# Fitting a helical minibinder to FrzA

The starting design was a 63-residue minibinder that lay against FrzA, a protein from *Myxococcus xanthus*, using its first two helices and the loop between them.

FrzA sequence: MAPDRALAAQARPEQEFFCFRVGDLRLGVPSENVLEVLRAGLLTPLPRTPSFIMGVTGHRGEVLPVLDLLRFLSKGEARIGPRTRLFVGVTGSYVAGVVADTVLGLRRIPVADILPPPLGGDAAAEHLLGVVQASGNQEAINLLNFSKLLQTARQRAVAR

Starting binder: MKKYTKEQREELKKLLKKLAELMPGSTNKKRINPFLFDLIMKIYPDPEIGLKEFKEFVEELKK

Modelled complex:
Amino acid sequence: MAPDRALAAQARPEQEFFCFRVGDLRLGVPSENVLEVLRAGLLTPLPRTPSFIMGVTGHRGEVLPVLDLLRFLSKGEARIGPRTRLFVGVTGSYVAGVVADTVLGLRRIPVADILPPPLGGDAAAEHLLGVVQASGNQEAINLLNFSKLLQTARQRAVAR
Amino acid sequence: MKKYTKEQREELKKLLKKLAELMPGSTNKKRINPFLFDLIMKIYPDPEIGLKEFKEFVEELKK
């Protein structure tokens, strides 16, 4: 009647994140928010939009707004170069491109390993689900609440 | 004059034509992104005129 230790270990929930770097930030978003990854092409600027709207690009018969997360989080500004990627982020019916300097890949993270964001006055922390500390060969990463981030970005873009 | 300036209307038309150039291929597959729609309506704050110009843009895409 030994307990099933393998089954108990398999019961620990995990969540999958699409991980990337932009500027000095290592970020993850829930994989269900990411439809695909593209090469970043030329963007068409939009007049009279906040600086975190880099412009628009065409994809699969749709024109997508493209977000600069560094400007949105007040952490610098994203740059587009030959190796720059763009991931197509989605929440509900809202779809936008997001600039990534480097795609780090998919990572499954035990929910128990996700720590609360650090306390502080940094407004960027309001967009975090949590943080994951460095461990072994894995570097630390900040996990975004992408649905909240995109909702806030929309609200700011149409305000005033 | 009190709704939408001539300059604002022409600027919107130029923007929409430029956006149409970003959607090559089958006209039957073109979609209007809701976030883009929100941005366009904010850029041109007369929603009656903005919606009219946007509807003409959609019709041009079908050609």

Along helix 1, the binder's Leu15 and Lys18 rested on FrzA's Leu46 and Thr44, its Leu22 and Met23 met a target strand at Val63, and its Glu11 formed a salt bridge with FrzA's Arg48. In the binder's loop, Asn33 hydrogen-bonded to the target's Glu62 and Val95. Helix 2 set Phe35 among FrzA's Ile53, Pro65, Leu67, Ala96 and Leu150, and paired Asp38 with FrzA's Arg154.

A script chose the replacements, making each mutant from the current lead, the best design up to that point. All structures and changes in binding described here were computed, and none was measured.

## Helix 2 and the helix beside it

The first mutant, N33F+F35Q, came out far behind the start in the prediction. The binder could no longer be placed reliably, so its new contacts were unknown. It had traded the hydrogen-bonding amide of Asn33 for a ring, and the well-surrounded ring of Phe35 for an amide. A polar group is costly to bury among hydrophobic side chains, and phenylalanine cannot supply an amide's hydrogen bonds, so either replacement could have been responsible.

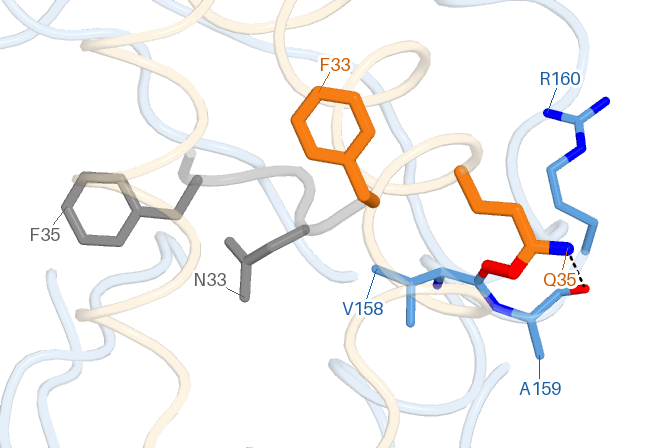
N33F+F35Q with the old binder laid onto the new pose, showing old side chains in gray, new ones in orange, and FrzA's Val158, Ala159 and Arg160 in blue. Dashes in these pictures mark polar contacts in a single prediction; the description keeps to bonds found in a majority of the models.

With K18H+L19I, the modelled interface improved slightly, and this mutant became the current lead. His18 kept the lysine's contact with FrzA's Thr44 and added a hydrogen bond to it. Ile19 settled against the target's Val63, which the leucine had only grazed. Some contacts disappeared elsewhere, including the salt bridge from the binder's Glu11, which may explain why the gain was small.

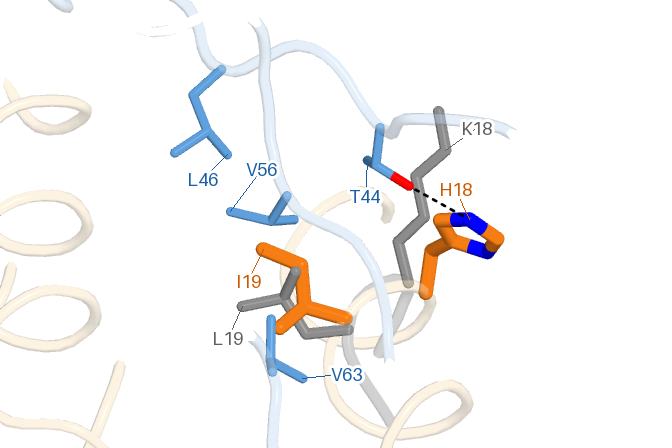
K18H+L19I beside FrzA's Thr44, Leu46, Val56 and Val63.

## Around the rim

Next, E7K+P24K+E53D came out ahead in the prediction, and all three replacements were carried forward. The contacts did not explain why. Binder positions 7 and 53 had no lasting contact with FrzA before or after, and Lys24 gave up the proline's faint touch on the target's Gly61. Removing a proline from helix 1 or making the binder more positive might have helped indirectly.

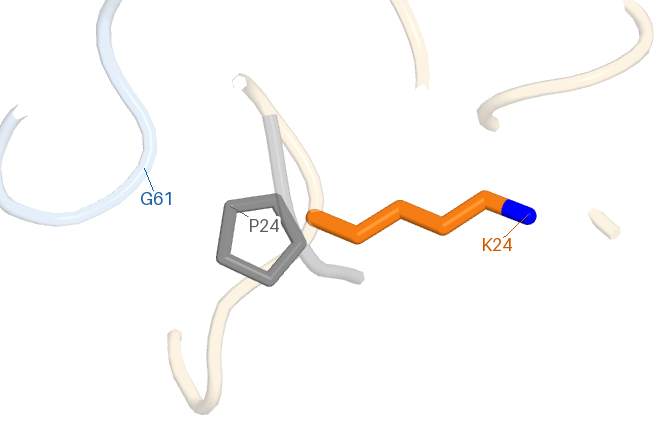
P24K near FrzA's Gly61.

The modelled interface probably deteriorated with R31P+M41G. The binder's Arg31 had brushed FrzA's Glu62 and Ser93, whereas the proline made no steady contact. Gly41 kept a hydrogen bond to the target's Arg160, which came from the binder's backbone and needed no side chain. Any cost may have been structural, since proline restricts a loop and glycine tends to loosen a helix.

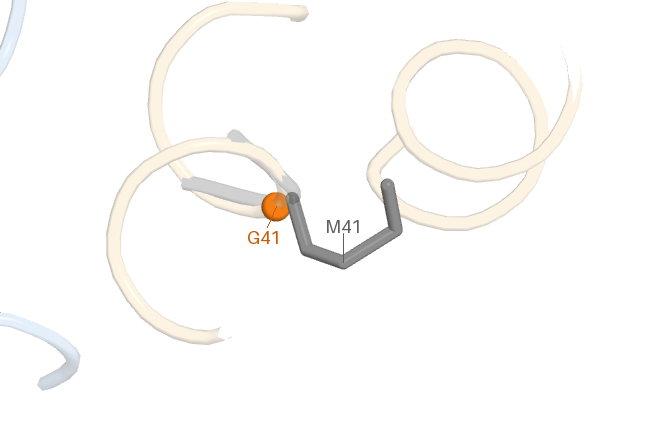
M41G, with no FrzA residue close enough to be drawn.

## FrzA's terminal helix and the Val63 strand

H18Q+D38I fell behind the current lead in the prediction. Gln18 lost the histidine's hydrogen bond and scarcely reached FrzA's Thr44. Ile38 lay against the target's Ala157 and Val158, but had no charge with which to replace the aspartate's salt bridge to Arg154. The added hydrophobic contact apparently did not make up for the polar ones, though the cost could not be divided between the two sites.

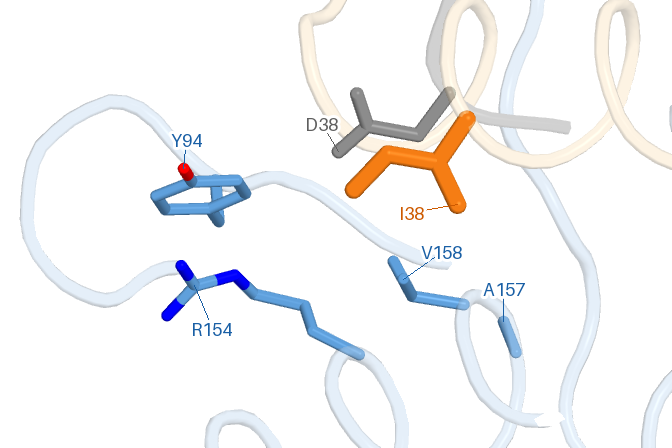
D38I with FrzA's Tyr94, Arg154, Ala157 and Val158.

A pair of tyrosines, M23Y+M41Y, probably left the modelled interface worse off. Tyr23 spread across FrzA's Gly61, Glu62 and Val63, where methionine had engaged only Val63, and position 41 again kept its backbone hydrogen bond. Meanwhile, the binder's Lys42 lost its hold on the target's Ala157 and Val158, and its Lys2 came near the similarly charged Arg48 of FrzA. These changes may have outweighed the broader footprint.

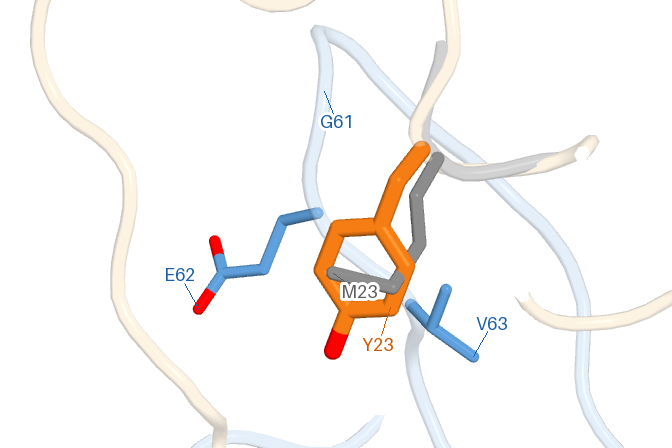
M23Y alongside FrzA's Gly61, Glu62 and Val63.

For N33M+K42Y, the prediction showed a large deterioration, with no dependable placement of the binder. In the current lead, both original residues hydrogen-bonded to FrzA's backbone: Asn33 at Val95, and Lys42 at Ala157 and Ala159. Methionine has no comparable polar group, and tyrosine lacks lysine's flexible, charged tip, so the mutant may have lost two anchors at once.

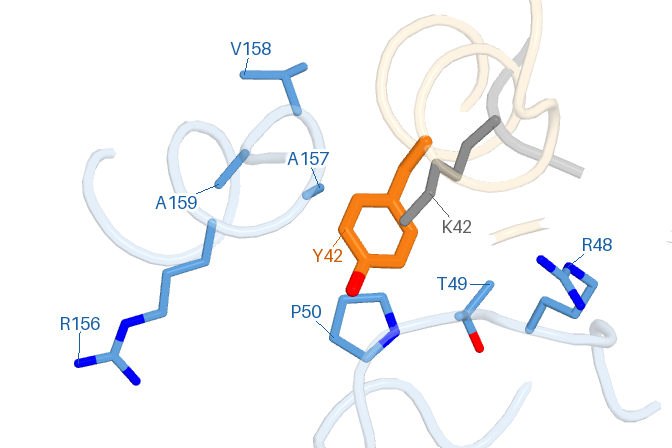
K42Y with FrzA's Arg48 to Pro50 and Arg156 to Ala159.

## The hydrophobic face and its margins

L12W+P34N+Y44E finished far behind in the prediction, and its position on FrzA was uncertain. The binder's Pro34 had rested against the target's Ser93 and Tyr94, while Leu12 and Tyr44 had only skimmed FrzA's Pro47 and Arg160, respectively. Losing the proline's fit was one possible cause, but the added bulk and charge could also have disturbed the binder's own fold.

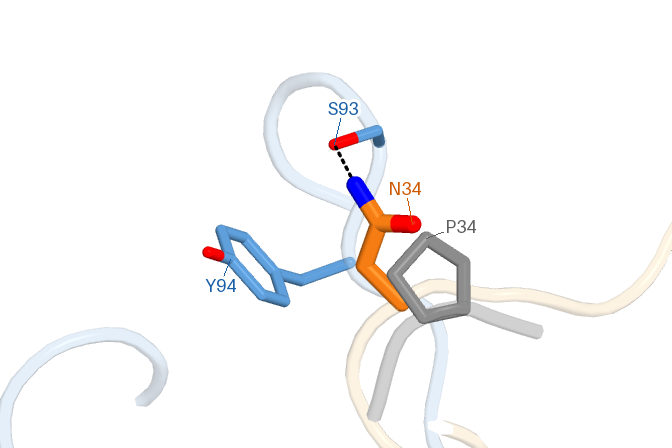
P34N next to FrzA's Ser93 and Tyr94.

The modelled interface deteriorated sharply with L15S+L39R, leaving no trustworthy arrangement to inspect. The binder's Leu15 had covered FrzA's Pro47, and its Leu39 had fitted against the target's Leu46 and Pro65. A small polar serine and a long charged arginine both seemed poorly suited to this nonpolar surface.

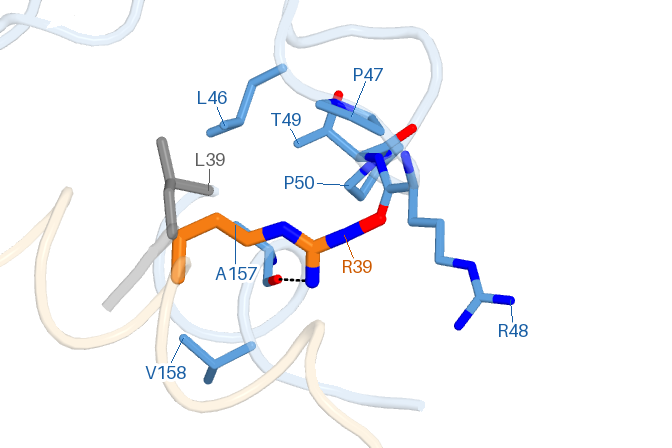
L39R with FrzA's Leu46 to Pro50, Ala157 and Val158.

I19F+E56D improved the modelled interface and took over as the current lead. Where Ile19 had reached only FrzA's Val63, the phenylalanine spanned Leu46, Val56 and Val63. The binder's Glu11 also regained its salt bridge with the target's Arg48. Position 56, on the binder's third helix, had no persistent contact in either form. Better filling of the hydrophobic patch by the ring was therefore the likelier explanation, although it was never tested alone.

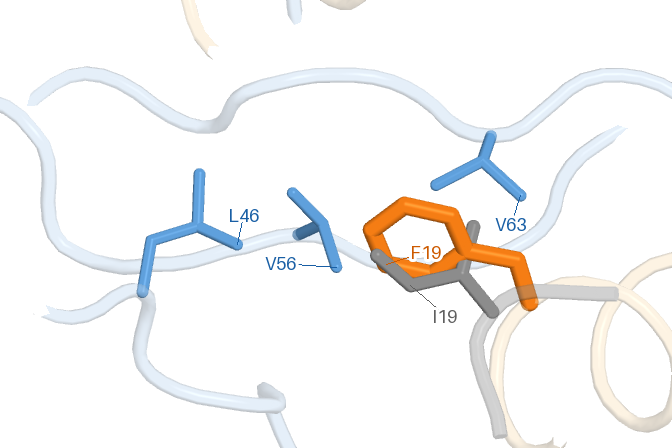
I19F with FrzA's Leu46, Val56 and Val63.

## The connecting loop and its flanking helices

The loop mutant S26L+K30L+R31A trailed far behind in the prediction and could not be positioned with confidence. In the current lead, Ser26 hydrogen-bonded to the backbone of FrzA's Gly61, which Lys30 touched only lightly. The binder's Arg31, marginal earlier, now formed a salt bridge with the target's Glu62 and hydrogen bonds with the backbone of Gly61 and Ser93. Nonpolar replacements removed the side-chain groups in this network, plausibly releasing the loop.

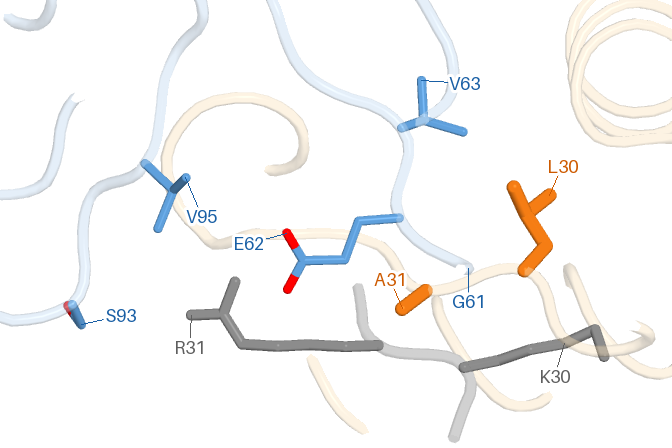
K30L and R31A with FrzA's Gly61, Glu62, Val63, Ser93 and Val95.

H18K+L39I came out about level in the prediction and was not kept. Lys18 lost the hydrogen bond to FrzA's Thr44, while Ile39 preserved the leucine's contact with the target's Pro65, as might be expected of a similarly sized hydrophobic residue. The binder's Asp38 also lost its salt bridge, but its Phe35 and Ile43 found new contacts. Neither polar interaction seemed indispensable in this setting.

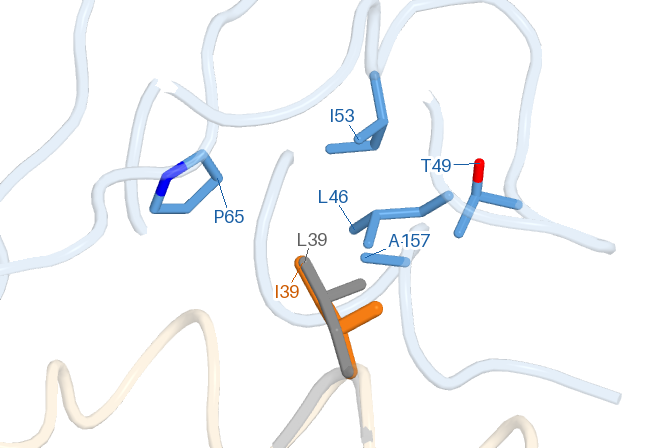
L39I among FrzA's Leu46, Thr49, Ile53, Pro65 and Ala157.

A large deterioration of the modelled interface followed L22Q+P34I+L39V, and no reliable binding position emerged. Beforehand, the binder's Leu22 had leaned on FrzA's Thr57 and Val63, its Pro34 on Tyr94, and its Leu39 on Pro65. Making the first polar, reshaping the second and shortening the third may have loosened too much of the fit together.

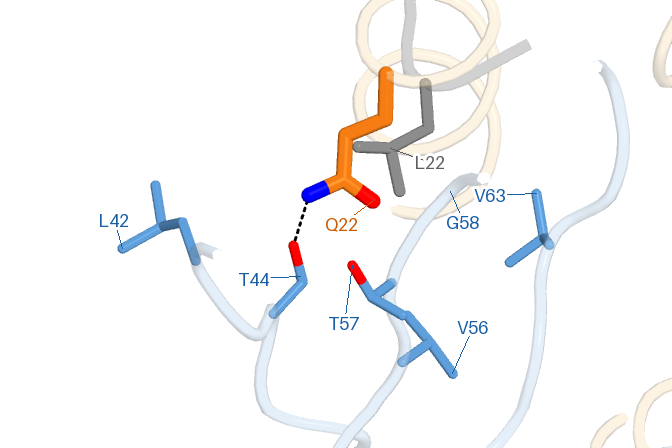
L22Q with FrzA residues including Thr44, Val56, Thr57 and Val63.

The prediction put N28W+K30S+D38Q far behind the current lead. The binder's Asn28 had lain against FrzA's Arg60, but the tryptophan only grazed Gly61, and Ser30 made no stable contact. Gln38 still reached the target's Arg154, with a hydrogen bond in place of the salt bridge. The binder's Glu11 and Leu15 lost contacts too, suggesting a disturbance well beyond the replaced residues.

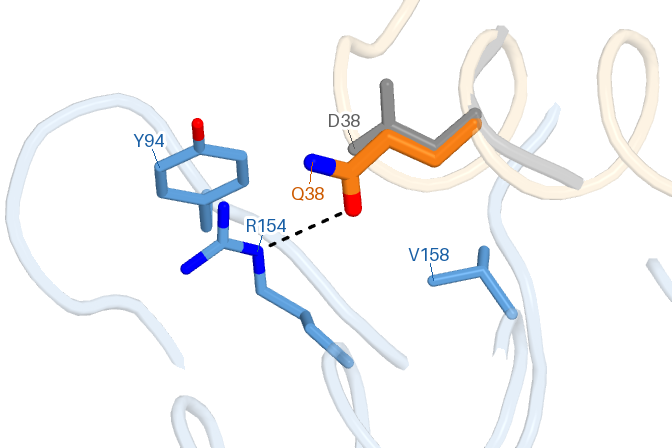
D38Q with FrzA's Tyr94, Arg154 and Val158.

With H18E+P34G, the modelled interface deteriorated greatly. Glu18 let go of FrzA's Thr44, and Gly34 exchanged the proline's contact with the target's Tyr94 for a backbone hydrogen bond to Ser93. The whole binder shifted, bringing its Met23 onto FrzA's Thr44 and separating its Glu11 from Arg48. A flexible glycine at the start of helix 2 may have allowed the slide, though the new charge at position 18 could also have contributed.

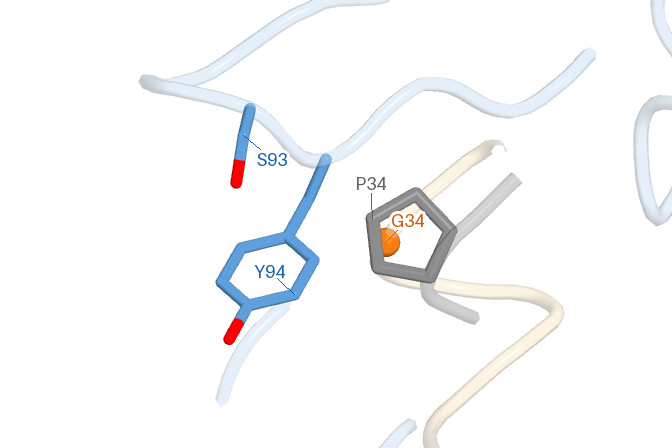
P34G beside FrzA's Ser93 and Tyr94.

## The whole interface

The best design overall was the I19F+E56D mutant, which differed from the start by E7K+K18H+L19F+P24K+E53D+E56D. It came out far ahead of the start in the prediction, with moderate confidence in its modelled interface.

Final binder: MKKYTKKQREELKKLLKHFAELMKGSTNKKRINPFLFDLIMKIYPDPEIGLKDFKDFVEELKK

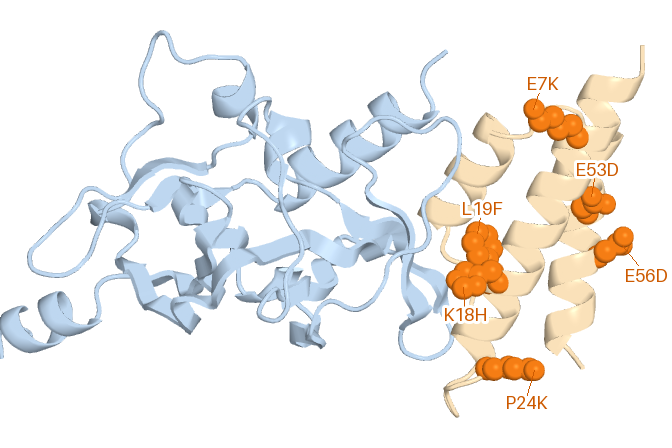
The final complex, with FrzA in pale blue, the binder in pale orange, and side chains that differ from the start as orange spheres.

Against FrzA, the predictions favored a hydrophobic centre. An aromatic ring at binder position 19 covered the target's Leu46, Val56 and Val63, flanked by the binder's Leu15, Leu22 and Met23. On helix 2, the favored pattern was proline at 34 against FrzA's Tyr94, phenylalanine at 35 in the patch around its Leu67 and Leu150, and leucine or isoleucine at 39 against its Pro65.

Around that centre, the predictions favored keeping polar side chains: the binder's Ser26, Arg31, Asn33 and Lys42 reached FrzA's backbone or its Glu62. Acids at binder positions 11 and 38 matched the target's Arg48 and Arg154, and histidine at 18 suited its Thr44, although each of these interactions was lost in some mutant without an overall predicted penalty.

Because replacements always came in groups, these preferences remained inferences. The patterns to avoid were polar or charged residues in the hydrophobic centre, nonpolar residues in place of the loop's hydrogen-bonding side chains, and the loss of the proline that began helix 2.